# Nanobody variants against a DUF6894 domain-containing protein

The target is a DUF6894 domain-containing protein from Tianweitania sediminis.

Target sequence: MPRYFFHIDDGAHLPDHEGHDLPSLKAAQAEALRSAGSILRDADHLIFDLASSWQMAVTDESHRLLFTLRFNADVPSGSIIFRPT

Starting nanobody, numbered sequentially along the chain: EVQLVESGGGLVQPGGSLRLSCAASGFTLSDYYMAWFRQAPGKEREFVAESKSADNIKYGASVVGRFTMSRDDSKNTVYLQMNSLRAEDTAVYYCAAIRFTLASGYQGYWGQGTLVTVSS

Predicted structure:
């Protein structure tokens, strides 16, 4: 069973040295989305307070980057008028 | 096995200083975010400081400017230098190590705590 590694960067690097055995890349993508969704749900309003960015980089056992999930919350420093089209 | 052992607590007069240490074993410090929390009697646990890396450190509003957190990854130890101590700083101080797992998200491992008493 292939092993995938789920590394976090949310202002500093938080490596995954253990990894997780999953049957396929599609399974790894599904688990990454589930986990990222849980993190965002649990973050409450904190991501908006610090203009934070969050990244999950997923690698295989050869350290090859397979895909990256990114989430950003940008808080404008001034008044910005957003007009939907 | 992951273990955190705090030390350096004690009795100190207002305006004094203490340095807390947290010795980590069972893991490599550089793979974790490290934090200090405190809990005064009858109060909720309060955030004190967090170190995501040696150069990424944040403080709670009640301690900024007075406390300094540092980490020494080569000694697997984090420190909290507490200056200009006040009676309001009296609490049990806890060291925490934070990791991410796919199954559980962010998880914290906690030490047993060290008591700091600020009293004249």

All structures and binding outcomes described here come from computer prediction, not from measurement.

## Variant 1

The starting nanobody is the parent sequence, the best design so far. The edit p.Tyr33Phe changes a CDR1 tyrosine that packs against target Asp10, Ala12 and Leu14 and hydrogen-bonds to Asp10 and the Ala12 backbone.

Predicted binding is greatly reduced, and the variant has no reliable placement on the target. Phenylalanine keeps the ring but lacks the hydroxyl, which suggests that this target loop needs hydrogen bonding as well as packing.

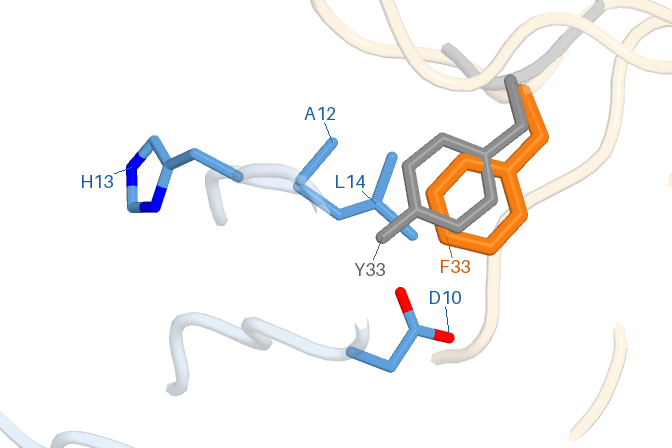
The p.Tyr33Phe variant is laid onto the parent's pose by target Asp10, Ala12, His13 and Leu14, with the old side chain gray, the new one orange and target residues blue. The close-ups each come from a single predicted structure, whose polar contacts are dashed; only those that persist from model to model count as bonds in the text.

## Variant 2

This variant carries p.Lys58Gly + p.Leu102Glu. Lys58 in CDR2 only grazes target Leu50. Leu102 in CDR3 packs against target Phe6, His20 and Glu31, and its backbone hydrogen-bonds to target Arg34.

The predicted effect is strongly negative, with no dependable bound arrangement. A carboxylate near target Phe6 and Glu31 could be unfavorable, and glycine could loosen CDR2, but the two effects cannot be separated.

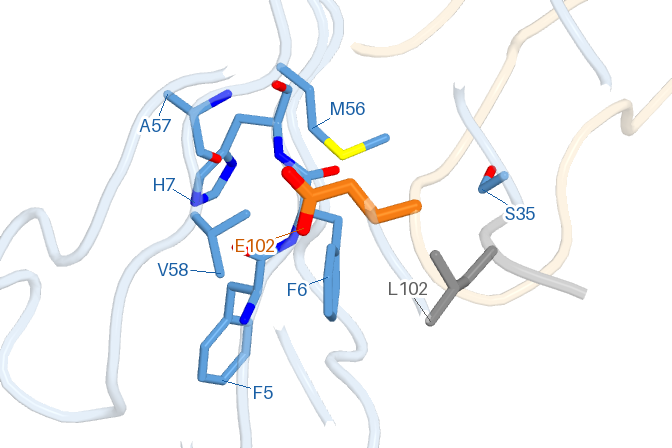
The p.Leu102Glu edit is overlaid on the parent's pose near target Phe6, Ser35 and Met56.

## Variant 3

The edit p.Tyr106Arg replaces a CDR3 tyrosine that hydrogen-bonds to target Asp10 and Trp54 and rests against target Leu14 and Ile39.

The variant is a much poorer predicted binder, and its position is uncertain. Arginine could in principle pair with target Asp10, but it probably cannot replace a flat ring that covers hydrophobic residues while holding a hydroxyl near two polar partners.

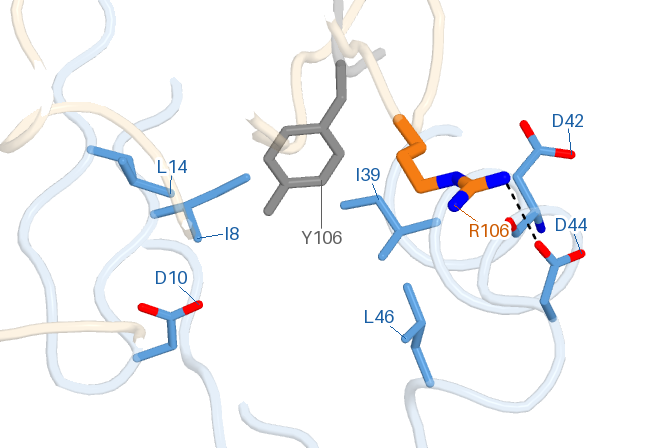
The p.Tyr106Arg edit is shown with target residues including Ile8, Asp10, Leu14 and Ile39.

## Variant 4

In CDR2, p.Lys52Arg alters a lysine that forms a salt bridge with target Asp10 and a hydrogen bond to its backbone.

The modelled interface deteriorates sharply, leaving no trustworthy docking. Positive charge is retained, so shape may matter: lysine's compact amino group can approach both parts of target Asp10, whereas the broad guanidinium may not fit there.

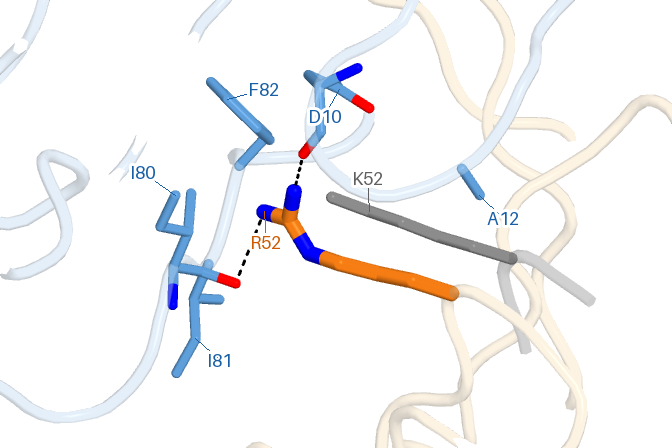
The p.Lys52Arg edit appears with target Asp10, Ala12, Ile80, Ile81 and Phe82.

## Variant 5

The edits are p.Asp31Trp + p.Leu102Tyr. Asp31 in CDR1 lies against target Pro15 and His17 and hydrogen-bonds to the histidine. Leu102 packs against target Phe6, His20 and Glu31.

The pair is predicted to be highly damaging, and no clear binding mode emerges. Both edits put large rings where smaller side chains fit, so crowding is plausible, as is loss of the bond to target His17. Neither edit can be singled out.

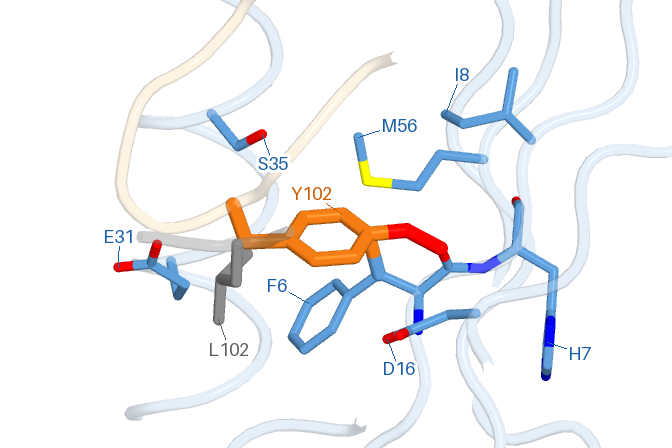
The p.Leu102Tyr edit is drawn among target residues including Phe6, Ile8, Glu31 and Met56.

## Variant 6

With p.Lys52Met, methionine replaces the CDR2 lysine that engages both the side chain and backbone of target Asp10.

Predicted binding is severely reduced, and the nanobody cannot be placed with confidence. Methionine has a similar shape but supplies neither charge nor a hydrogen-bond donor. Together with the arginine result, this suggests that the site needs both lysine's charge and its geometry.

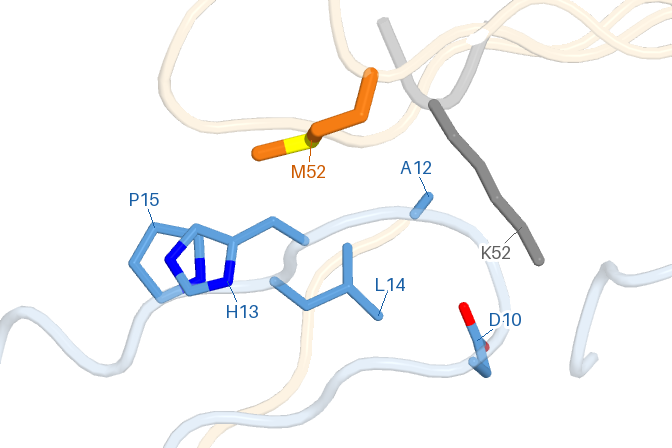
The p.Lys52Met edit is shown with target Asp10, Ala12, His13, Leu14 and Pro15.

## Variant 7

The single edit p.Leu102Asp changes the CDR3 leucine lodged against Phe6 of a target strand, His20 of a target loop and Glu31 of a target helix.

This is a far poorer predicted binder, with an unresolved placement. Aspartate probably gives up nonpolar packing while bringing a negative charge close to target Glu31. Having target Arg34 nearby does not appear to compensate.

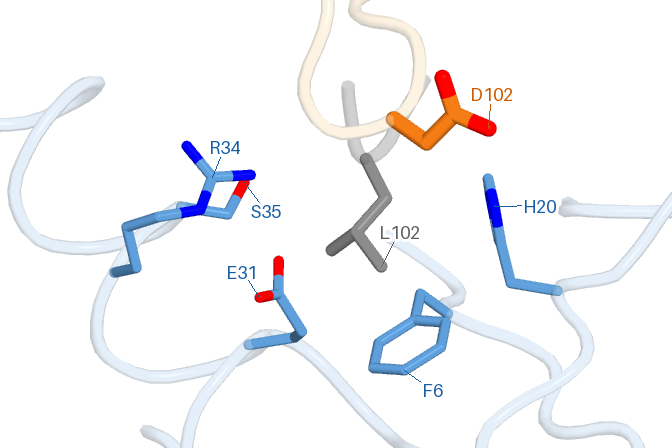
The p.Leu102Asp variant is superimposed on the parent's pose beside target Phe6, His20, Glu31, Arg34 and Ser35.

## Variant 8

In CDR1, p.Asp31Pro replaces the aspartate that touches target Pro15 and hydrogen-bonds to target His17.

The predicted effect is negative and large, and no convincing complex forms in the model. Proline's side chain cannot hydrogen-bond, and its ring restricts the backbone. Either the missing bond or a reshaped CDR1 could be responsible.

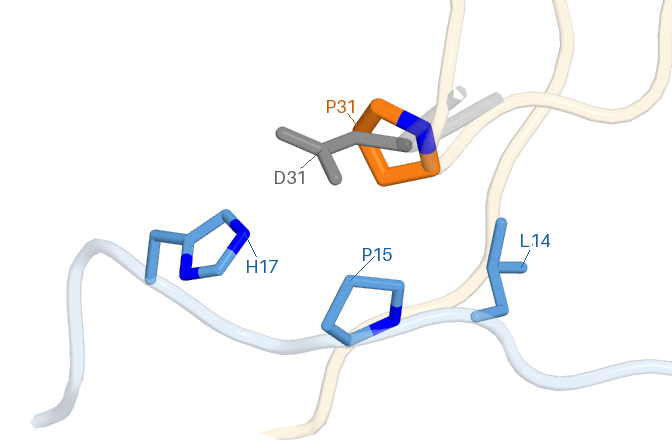
The p.Asp31Pro variant is laid onto the parent's pose next to target Leu14, Pro15 and His17.

## Variant 9

Two CDR3 residues change in p.Phe100Leu + p.Tyr106Ser. Phe100 packs against target Ile8, Ile39 and Met56. Tyr106 touches target Leu14 and Ile39 and hydrogen-bonds to target Asp10 and Trp54.

The modelled interface deteriorates greatly, with no well-supported orientation. Removing both rings probably leaves the hydrophobic patch around target Ile39 poorly covered, and serine's hydroxyl has much less reach than tyrosine's. Each edit's share is unknown.

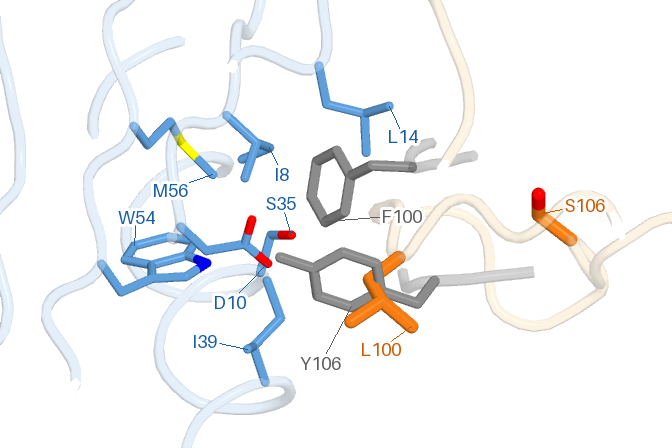
The p.Phe100Leu + p.Tyr106Ser variant is overlaid on the parent's pose, with target residues including Ile8, Asp10, Ile39, Trp54 and Met56.

## Variant 10

The edit p.Ser53Tyr enlarges a CDR2 serine that only brushes target Ala12.

It is predicted to be very damaging, and the bound position becomes uncertain. So faint a contact does not explain the loss. One possibility is that the ring crowds the target loop or displaces the neighboring binder Lys52.

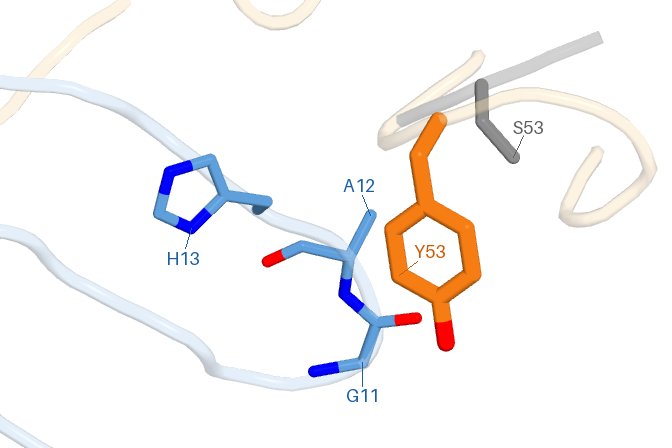
The p.Ser53Tyr variant is placed on the parent's pose near target Gly11, Ala12 and His13.

## Variant 11

Near the base of CDR3, p.Ile98Tyr replaces an isoleucine in marginal contact with target Leu14.

Predicted binding is much reduced, without a credible docked structure. Direct contacts offer little explanation. Isoleucine may help support CDR3 in a shape that the bulkier tyrosine disturbs.

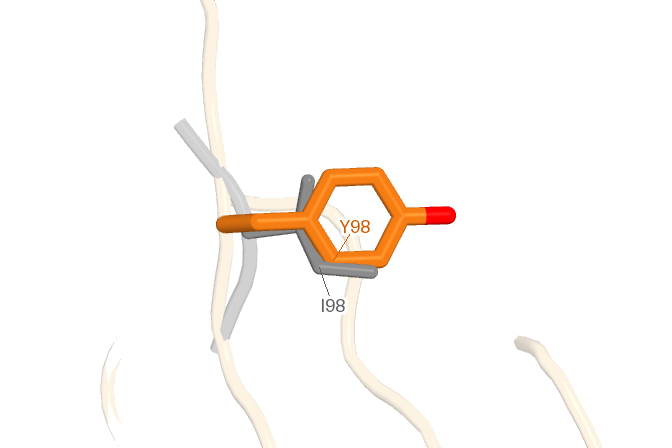
The p.Ile98Tyr variant is laid onto the parent's pose, with no target residue close enough to draw.

## Variant 12

The edit p.Ile98Met puts an unbranched hydrophobic side chain at the same CDR3 position, where isoleucine just reaches target Leu14.

Here too the predicted effect is strongly negative and the placement unreliable. With both tyrosine and the similarly sized methionine faring badly, isoleucine's branched shape may matter within the nanobody, although the target contacts cannot establish this.

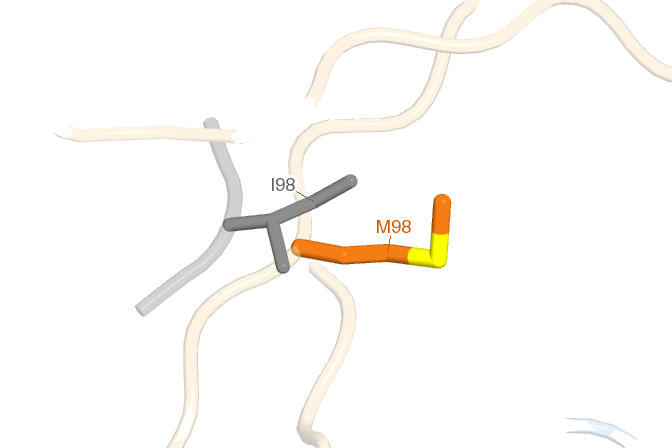
The p.Ile98Met edit is shown with no target residue near enough to include.

## Variant 13

This variant combines p.Asn56Ser + p.Arg99Glu. Asn56 in CDR2 hydrogen-bonds to the backbone of target Gly11, and Arg99 in CDR3 forms a salt bridge with target Glu18.

The result is a far poorer predicted binder that lacks a dependable binding mode. Charge reversal could turn attraction to target Glu18 into repulsion, while serine may be too short to reach target Gly11. Either or both may account for the loss.

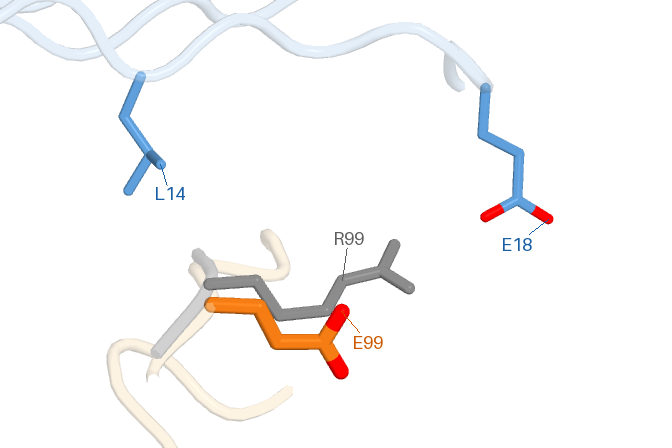
The p.Arg99Glu edit is drawn with target Leu14 and Glu18.

## Variant 14

With p.Leu102Met, a longer, unbranched side chain replaces the CDR3 leucine that packs against target Phe6, His20 and Glu31.

The modelled interface deteriorates markedly, and no orientation can be trusted. Methionine is also nonpolar, so hydrophobicity alone seems insufficient. Its flexible chain may fill this recess less snugly than a compact, branched one.

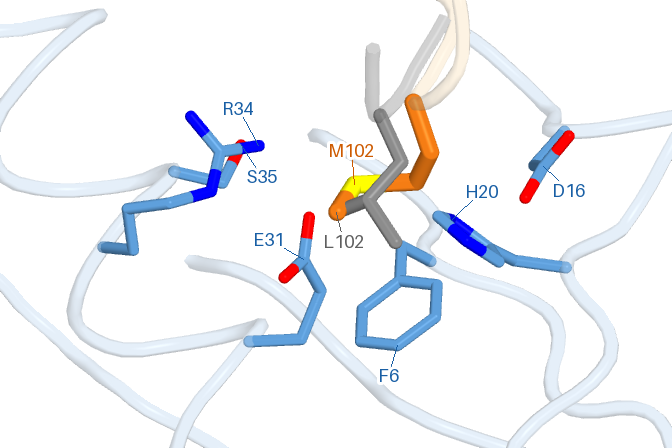
The p.Leu102Met edit appears among target Phe6, Asp16, His20, Glu31, Arg34 and Ser35.

## Variant 15

The edit p.Leu102Ile moves the side-chain branch closer to the backbone. The parent's leucine touches target Phe6, His20 and Glu31, and its backbone hydrogen-bonds to target Arg34.

Predicted binding is improved. Ile102 keeps all of these contacts and also packs against target Ser35 and Met56. Its shape probably fills the space between the target's helix and strands more completely, without added bulk or charge. The edit is carried forward, and this variant becomes the parent sequence.

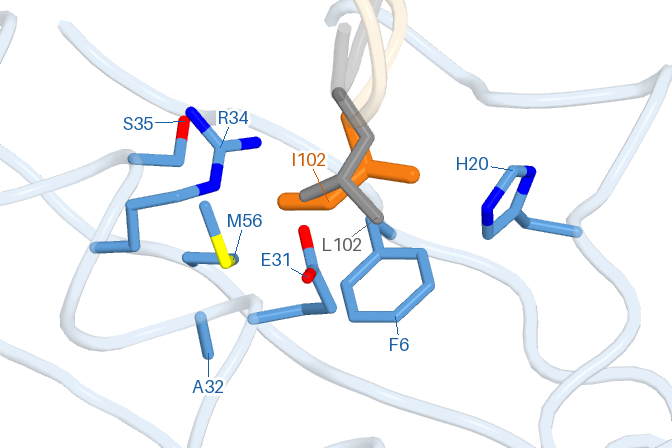
The p.Leu102Ile edit is shown with target residues including Phe6, His20, Glu31, Arg34, Ser35 and Met56.

## Variant 16

The edit p.Tyr106Arg is now made in the parent sequence containing Ile102. The CDR3 tyrosine again hydrogen-bonds to target Asp10 and Trp54 and packs against target Leu14 and Ile39.

The change is predicted to be severely damaging, leaving the complex ill-defined. The same result in both backgrounds suggests that better packing at binder position 102 cannot make up for losing this ring and its hydroxyl.

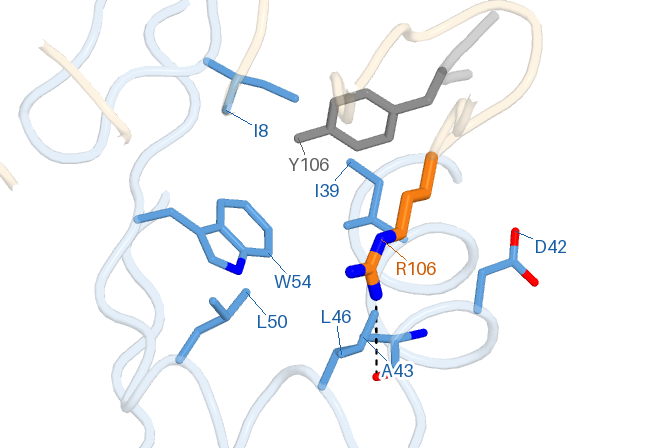
The p.Tyr106Arg edit is drawn with target residues including Ile8, Ile39, Asp42 and Trp54.

## Variant 17

The CDR3 edits are p.Phe100His + p.Ile102Leu. Phe100 lies against target Ile8, Ile39 and Met56. Ile102 packs against target Phe6, His20, Glu31, Ser35 and Met56, with a backbone hydrogen bond to target Arg34.

Predicted binding is greatly reduced, and no reliable placement is found. The variant differs from the starting nanobody, which does dock in the model, only by His100. That points to histidine as the main cause, probably because its smaller, polar ring suits three hydrophobic partners poorly.

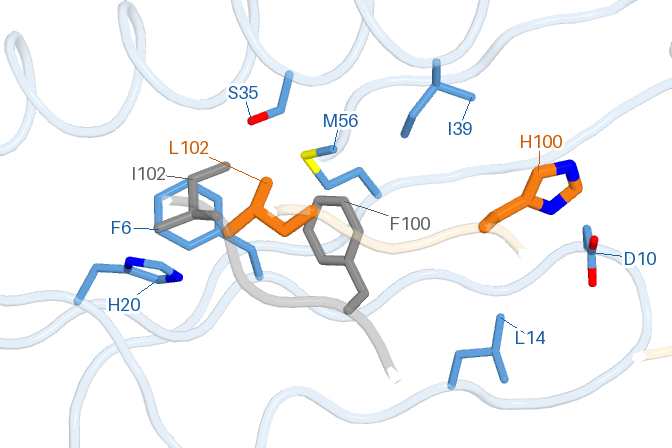
The p.Phe100His + p.Ile102Leu edits are shown with target residues including Phe6, His20, Ser35, Ile39 and Met56.

## Variant 18

This variant carries p.Asp55Ser + p.Gly108Pro. Neither Asp55 in CDR2 nor Gly108 in CDR3 makes a consistent contact with the target.

The predicted effect is positive, and both edits are kept. Ser55 and Pro108 also lack persistent target contacts, so the gain has no direct explanation at the interface. Proline may stiffen CDR3, and serine removes a negative charge from a nanobody facing an acidic target, but neither edit is tested alone.

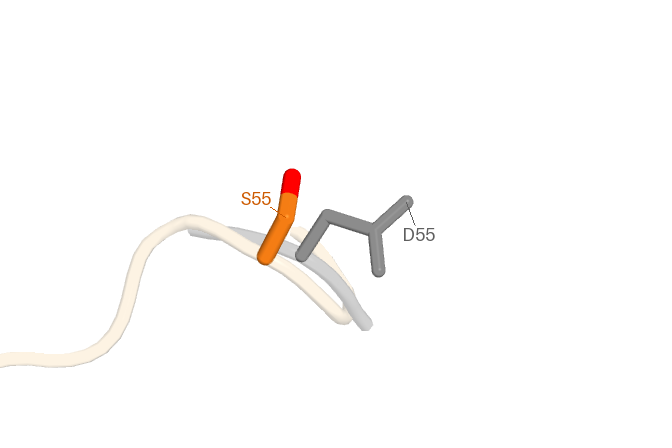
The p.Asp55Ser edit is shown, with no target residue close enough to be drawn.

## The final design and what the target wants

The best design overall is variant 18, carrying p.Asp55Ser + p.Leu102Ile + p.Gly108Pro. It is a far better predicted binder than the starting nanobody, and confidence in its modelled interface is moderate.

Final sequence: EVQLVESGGGLVQPGGSLRLSCAASGFTLSDYYMAWFRQAPGKEREFVAESKSASNIKYGASVVGRFTMSRDDSKNTVYLQMNSLRAEDTAVYYCAAIRFTIASGYQPYWGQGTLVTVSS

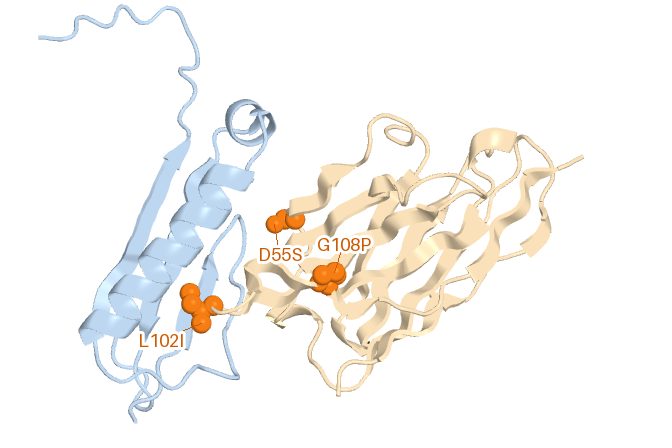
The whole final complex is shown with the target pale blue, the binder pale orange and side chains that differ from the start as orange spheres.

The predictions favor a hydrophobic CDR3 anchor. Binder position 100 suits phenylalanine against target Ile8, Ile39 and Met56. Position 102 suits a compact, branched side chain, with isoleucine the best of those tried, reaching target Phe6, His20, Glu31, Ser35 and Met56 while its backbone bonds to Arg34.

They also favor closely fitted polar groups around target Asp10. Binder Lys52 supplies the salt bridge. In the final model, binder Tyr33 hydrogen-bonds to the backbones of target Asp10 and Ala12, while binder Tyr106 bonds to target Asp10 and Trp54 and packs against Ile8 and Leu14. Binder Asp31, Asn56 and Arg99 add polar links to target His17, Gly11 and Glu18, respectively, though the last two are tested only together.

Changes to avoid, on these predictions, include aspartate or methionine at binder position 102, histidine at 100, arginine at 106, proline at 31 and tyrosine at 53. Even mild-looking replacements of binder Tyr33, Lys52 or Ile98 are disfavored, so matching a side chain's general chemistry is not enough: its shape and hydrogen-bonding groups appear to matter too.